Side-chain replacements in a minibinder against a DUF2452 domain-containing protein

The starting design is a 64-residue minibinder that lays two helices against a loop-rich surface of its target, a DUF2452 domain-containing protein from Pseudomonadota. All structures and binding outcomes here are computed, and none has been checked by experiment.

Target sequence: MTTPTIKPANPQGKGCVAVLDSLQQVKTQLQAPAKNIRQISGELFTSLFILSSQIRFKPTRGQTYWLYFKDKRYRLSLIAPEQWLPAQYGRYIGACELQTDLTWTLALSGDCSTDHALMLEIARQRLELEEKMQQAEKIDDVLPVYVATLPFYSRVLAAALADSLKQSMQKSGISGLSFQQANKLLTNDNKE

Starting binder sequence: GNDGLKVTITVKDGRIYIEAEASGEDMKFNIMEFVEMFQGKPATKETLNKLNQSVQLVRDHFAQ

Here is the predicted structure of the unmutated complex.
């Protein structure tokens, strides 16, 4: 960010240090809403899917970024598909946005949303995550608190995601529960 | 100060030639996506506008 150091007085707010300070400030002021296990699972999956891509810039909340598939790799870009010359960005997957609660959304392109092979692969990956959640003693254990294999920006954002989802689970009363216990609360919530 | 990104765009014989210098690896990665795409391409008004907008987006992002 340019120099609007709004609350913390951070005189070193240039470059990489500014990125870390901004994320630290957001984490201390985080207001994640309560979420049920279905929301936690979906948002965790979507966020990890995006964070597994190649990210070579500092994402900021409320900004849209664009996901592409090229040379057998996903990458997140600052540049929308209409800004490229045709047929040079690889395959446009969808628009990503970092939310105010530090979770990510993905709006699949029309071409991708109707691609059977791609959708089956995404579904397979989502089932893989759900199996991992089901095998964990507590759903909290699958949160990406520290993922050593991720590069700097993705690792920082994964930790922020973990903090956000943890807060959401605490507010909904499912923090510390197993996946099966949290699912039972969905059934109870349906009782009138 | 400057954001550590210097982009020189030259038009010769109606084609675009780009030289870019970036102070960091991430900035270089993002700018090189455009350099590869636009290098040697016809210098139309639309293409130059897209190039300039894309360079400015990278510049603005890393200046923050």
């Amino acid at each position: 960010m340019t120099t609007p150091t709004i609350k913390p007085a951070n005189p070193q707010g240039k470059g990489c240090v500014a990125v870390l300070d901004s994320l630290q400030q957001v984490k201390t002021q985080l207001q994640a809403p309560a979420k049920n296990i279905r929301q936690i699972s979906g948002e965790l999956f979507t966020s990890l899917f995006i964070l597994s891509s190649q990210i070579r810039f500092k994402p900021t909340r409320g900004q849209t970024y664009w996901l592409y598939f090229k040379d057998k790799r996903y990458r997140l870009s600052l540049i929308a598909p209409e800004q490229w010359l045709p047929a040079q960005y690889g395959r446009y997957i969808g628009a990503c946005e970092l939310q105010t609660d530090l979770t990510w959304t993905l709006a699949l392109s029309g071409d991708c949303s109707t691609d059977h092979a791609l959708m089956l692969e995404i579904a397979r990956q989502r089932l893989e995550l759900e199996e991992k959640m089901q095998q964990a003693e507590k759903i909290d254990d699958v949160l990406p608190v520290y993922v050593a294999t991720l590069p700097f920006y993705s690792r920082v954002l994964a930790a922020a995601l973990a903090d956000s989802l943890k807060q959401s689970m605490q507010k909904s009363g499912i923090s510390g529960l197993s996946f099966q216990q949290a699912n039972k609360l969905l059934t109870n919530d349906n009782k009138e | 100060g400057n954001d550590g990104l210097k982009v020189t765009i030259t038009v010769k014989d109606g084609r675009i030639y780009i030289e870019a210098e970036a102070s960091g690896e991430d900035m270089k990665f993002n700018i090189m996506e455009f350099v590869e795409m636009f290098q040697g391409k016809p210098a139309t008004k639309e293409t130059l506008n897209k190039l300039n907008q894309s360079v400015q987006l990278v510049r603005d992002h890393f200046a923050q």

On the binder's first helix, D26, F29 and N30 gather around target R56, E33 pairs with target R75, and F34, M37 and F38 cover a hydrophobic patch formed by target I79, W84 and L85. The second helix runs from K50 and Q53, beside target Q83, through L57 to H61 and F62, which rest on target F57. Each step makes one replacement in the current lead, initially the starting design.

The predicted effect of F29L on binding, judged against the starting design, is a large reduction. Binder F29 lies against target Q54 and R56, whereas the leucine variant cannot be placed reliably on the target. Leucine is also hydrophobic, so the flat ring may be what matters.

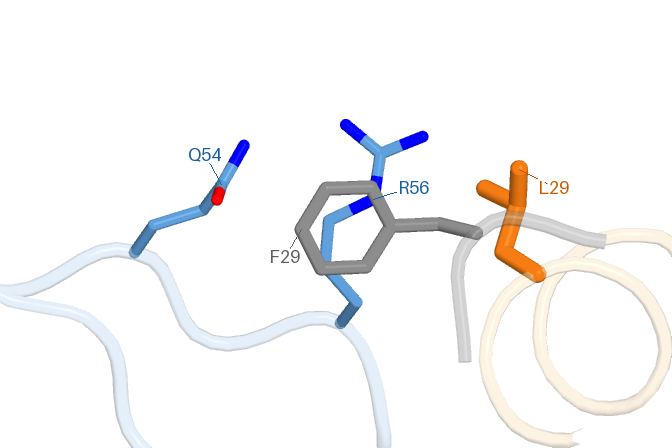
F29L near target Q54 and R56, with the old side chain in gray, the new one in orange and target residues in blue. Throughout, dashed lines are the polar contacts of just the one model drawn; the description keeps to bonds found in a majority of the models.

The A63M variant is predicted to bind about as well as the current lead and is not kept. Neither side chain makes steady target contact from this second-helix position. The pose shifts, trading some first-helix contacts for others with no apparent net benefit.

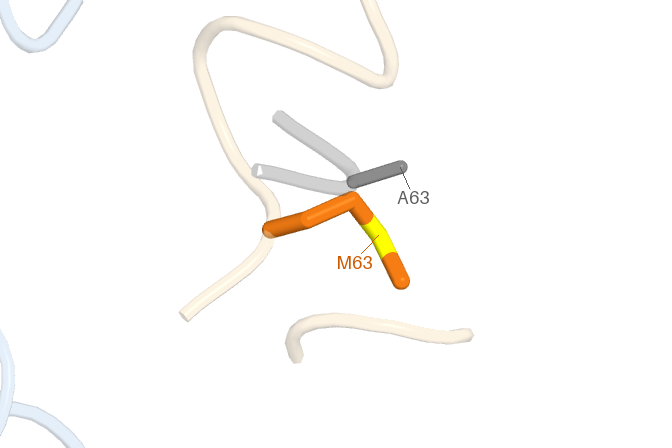
A63M, with no target residue near enough to be drawn.

The next step makes the replacement F29H, and predicted binding is essentially unchanged, so F29 stays. Histidine loses the contact with target Q54 but still lies against R56. Its tolerance, unlike leucine's, suggests that an aromatic ring suits the arginine even when that ring is polar.

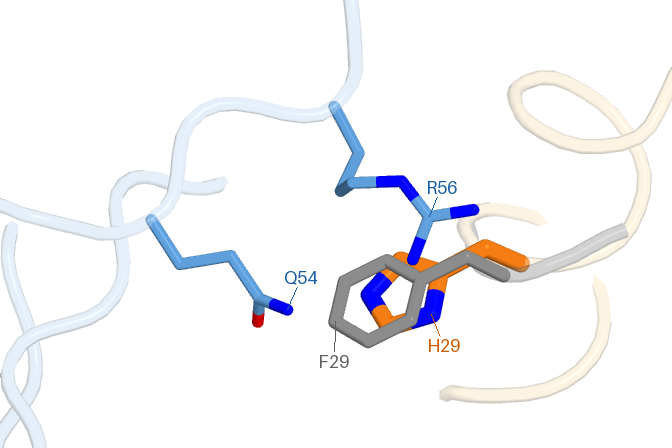
F29H beside target Q54 and R56.

The computed effect of D26S on binding is a large reduction. Binder D26 forms a salt bridge with target R56, and with serine no dependable binding arrangement emerges. A short, neutral side chain cannot supply that charge pairing, which probably accounts for the loss.

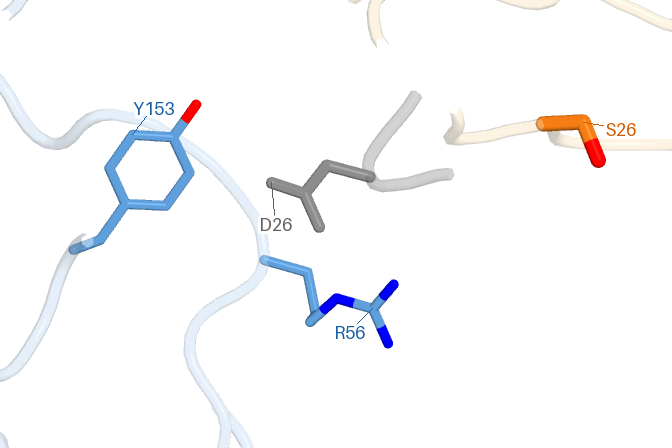
D26S near target R56 and Y153, with the two designs superimposed.

The E33Y variant is predicted to be a weaker binder than the current lead. Binder E33 makes a salt bridge with target R75 and touches W84, while the tyrosine variant's placement is uncertain. Lost negative charge and added bulk may both contribute.

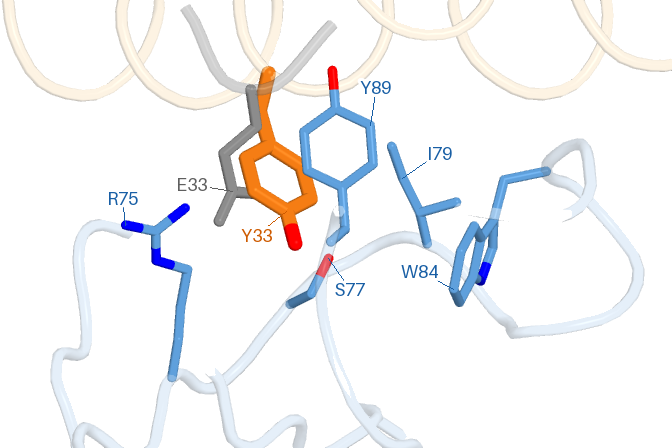
E33Y among target R75, W84 and Y89.

The replacement H61I brings a decline in modelled binding. Binder H61 sits against target F57 and L78 and hydrogen-bonds to the backbone of K58. An isoleucine side chain cannot make that bond, a plausible reason why the variant has no well-defined position on the target.

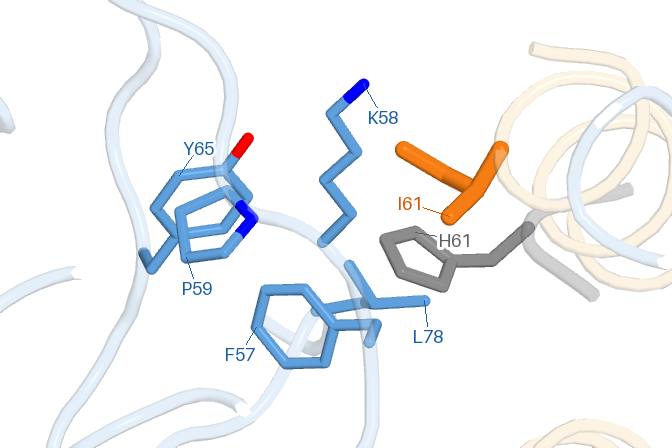
H61I beside target F57, K58 and L78.

Judged against the current lead, H61W greatly reduces predicted binding. Again the complex is poorly defined. Tryptophan offers both a ring and a hydrogen-bond donor, but is probably too large to present them as histidine does.

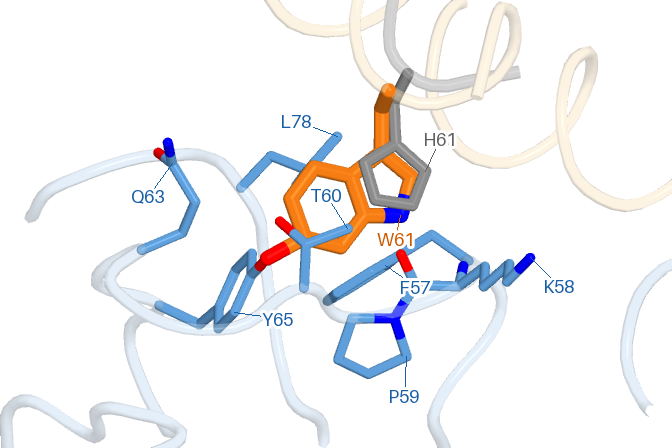
H61W among target F57, K58, Y65 and L78.

The N30A variant is expected to be a far weaker binder than the current lead. Binder N30 hydrogen-bonds to the backbone of target R56, and alanine, which lacks the side-chain amide, yields no trustworthy pose. That bond may help hold the first helix in register.

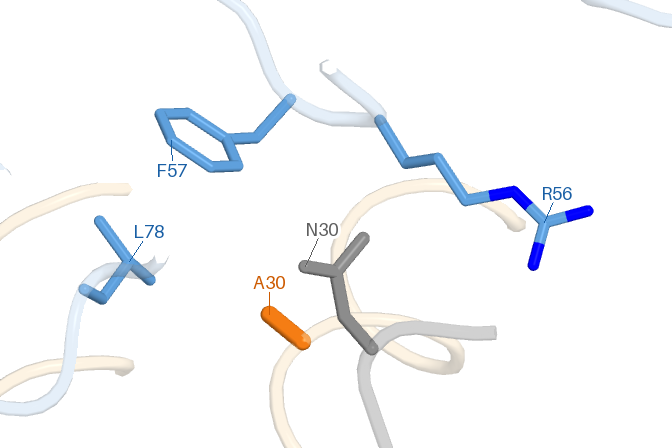
N30A near target R56, F57 and L78.

Another step introduces K50V, and predicted binding declines. On the second helix, binder K50 hydrogen-bonds to the backbone of target E82 and leans on Q83. Valine has neither the reach nor the amino group, which may explain why the variant's docking is uncertain.

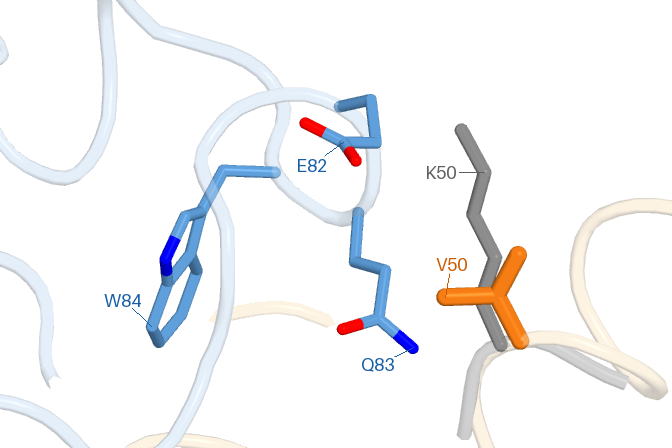
K50V beside target E82, Q83 and W84.

The predicted effect of L57V on binding is a large improvement, and this variant becomes the current lead. Binder L57, on the second helix, touches target I79, whereas valine meets both L78 and I79. Binder N30 also gains contact with target L78. The shorter side chain plausibly lets both helices settle against this hydrophobic loop.

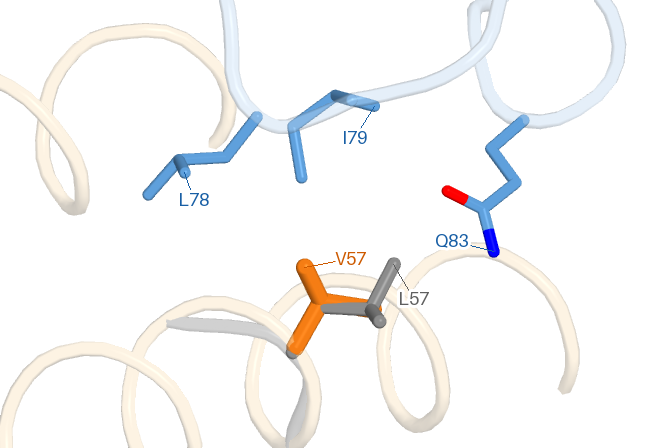
L57V near target L78, I79 and Q83, with the two designs superimposed.

The G24S variant is much like the current lead in computed binding and is not carried forward. Position 24 lies in a binder loop, where neither glycine nor serine engages the target consistently.

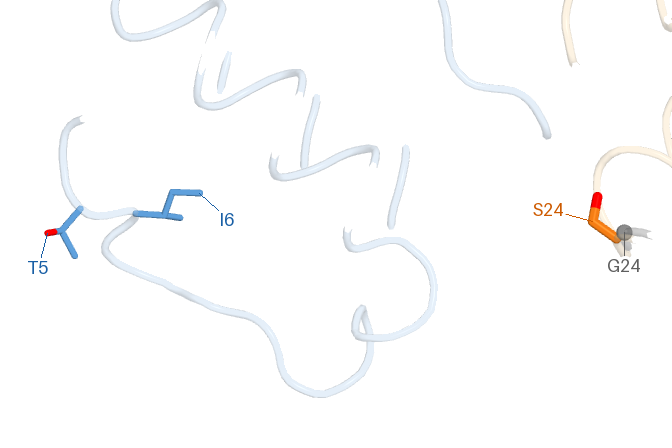
G24S with target T5 and I6.

With the replacement F34V, the predicted outcome for binding is an improvement, and the current lead now carries both valines. Before this step, binder F34 on the first helix contacts only target I79. Valine touches both I79 and W84, while binder E33 loses its contact with W84. A compact hydrophobic group appears to fit this patch better than a ring.

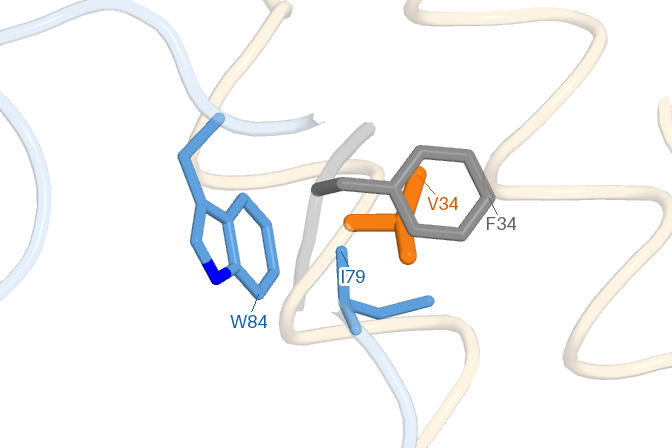
F34V beside target I79 and W84.

The modelled effect of N30M on binding is a large reduction. Methionine lies against target F57, S77 and L78, but gives up the asparagine's hydrogen bond to the backbone of target R56. The added packing apparently cannot make up for that bond.

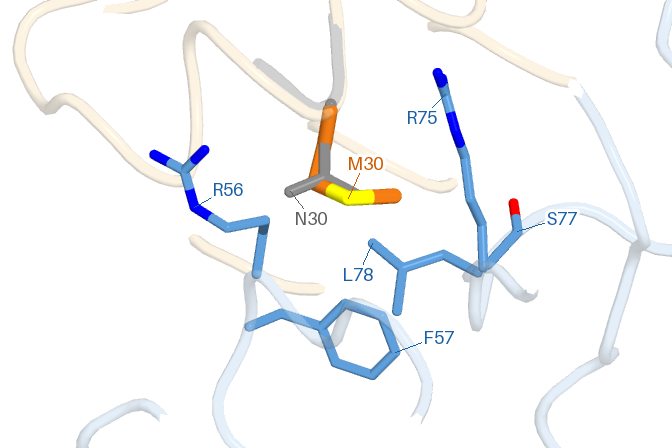
N30M among target R56, F57, S77 and L78.

The F29I variant is predicted to bind more weakly than the current lead. Binder F29 now touches target Q54, R56 and R75, of which isoleucine retains only R56. Gains elsewhere, including a salt bridge from binder E25 to target R56, do not compensate, and binder E33 loses a hydrogen bond to target Y89. As with leucine, the missing ring is the likely cause.

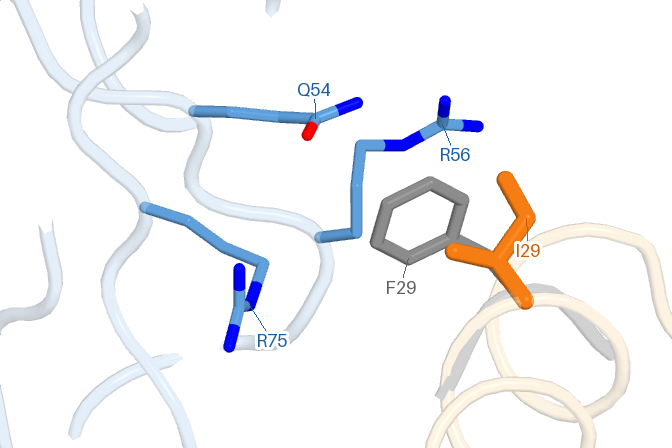
F29I near target Q54, R56 and R75.

The replacement N30Y follows, and computed binding declines steeply. The variant finds no convincing fit on the target. Tyrosine is presumably too bulky to reproduce the asparagine's close approach to the backbone of target R56.

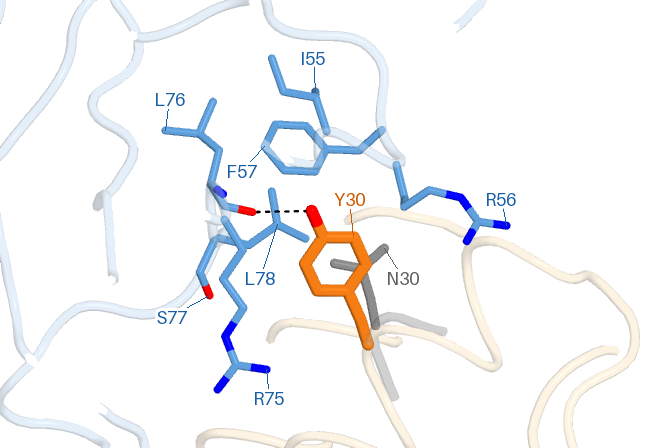
N30Y among target R56, F57, R75 and L78.

The predicted effect of F29Y on binding is roughly neutral, so the current lead stands. Tyrosine preserves the contacts with target Q54, R56 and R75 and adds a hydrogen bond to Q54, while binder E33 gains one to target S77. The ring seems sufficient, perhaps because the new bonds merely replace bonds to water.

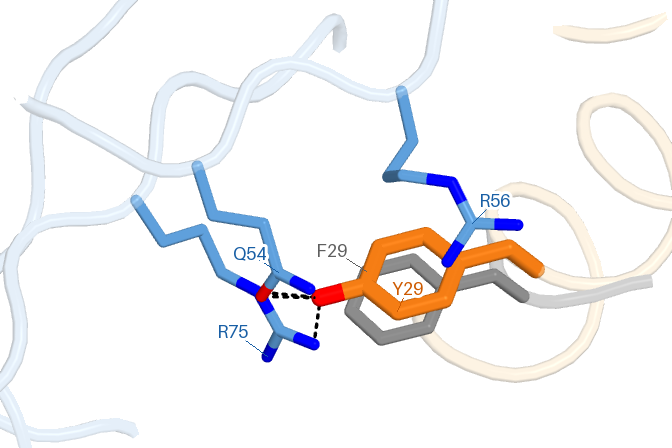
F29Y beside target Q54, R56 and R75.

The E33R variant is a weaker predicted binder than the current lead. In that lead, binder E33 rests on target Y89 and hydrogen-bonds to it. Arginine keeps the contact but loses the bond and brings a positive charge close to target R75, where repulsion is likely.

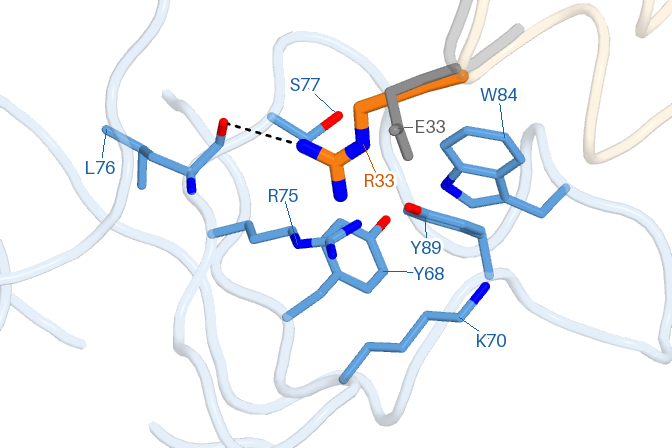
E33R among target K70, R75 and Y89.

When the binder receives H61L, the outcome is a large decline in predicted binding. The variant cannot be positioned with any certainty. Leucine could in principle cover target F57 and L78, but its side chain cannot hydrogen-bond to the K58 backbone, so hydrophobic contact alone seems insufficient.

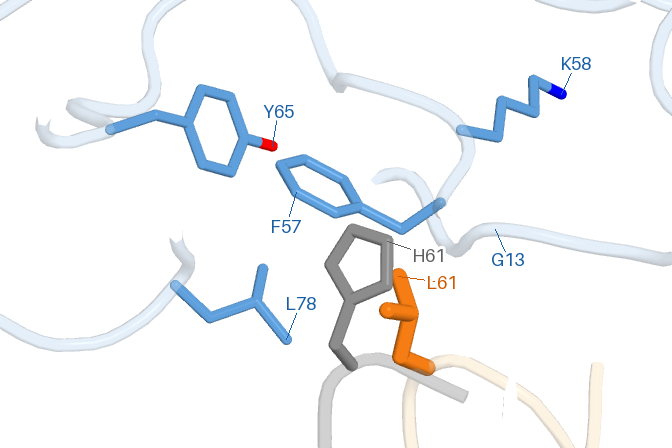
H61L near target F57, K58, Y65 and L78.

The best design of the series carries L57V and F34V. It is predicted to bind far better than the starting design, and its interface is modelled with confidence.

Final binder sequence: GNDGLKVTITVKDGRIYIEAEASGEDMKFNIMEVVEMFQGKPATKETLNKLNQSVQVVRDHFAQ

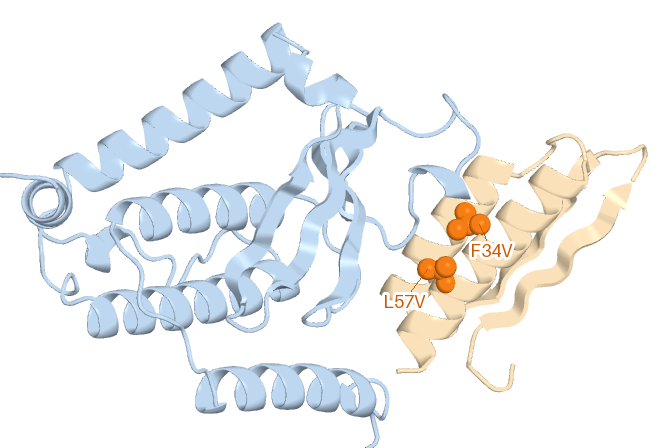
The whole final complex, with the target in pale blue, the binder in pale orange and the side chains changed by F34V and L57V as orange spheres.

Against this target, the predictions favor closely fitted polar contacts along the loop from target R56 to K58. Binder D26 supplies a negative charge for the arginine, while N30 and H61 hydrogen-bond to the loop's backbone, and none of the replacements tried at these positions is tolerated. Binder position 29 favors an aromatic ring, with histidine and tyrosine each about matching phenylalanine. Glutamate is preferred at 33 and lysine at 50, though few alternatives are sampled.

Over target L78, I79 and W84, the predictions favor compact hydrophobic side chains, with valine at binder positions 34 and 57. Binder M37, F38 and F62 add nonpolar contacts, and E36 and Q53 polar ones, but their importance is untested. The predictions argue against leucine or isoleucine at 29, a positive charge at 33 near target R75, and trading a hydrogen bond to the target's backbone for bulk or hydrophobicity.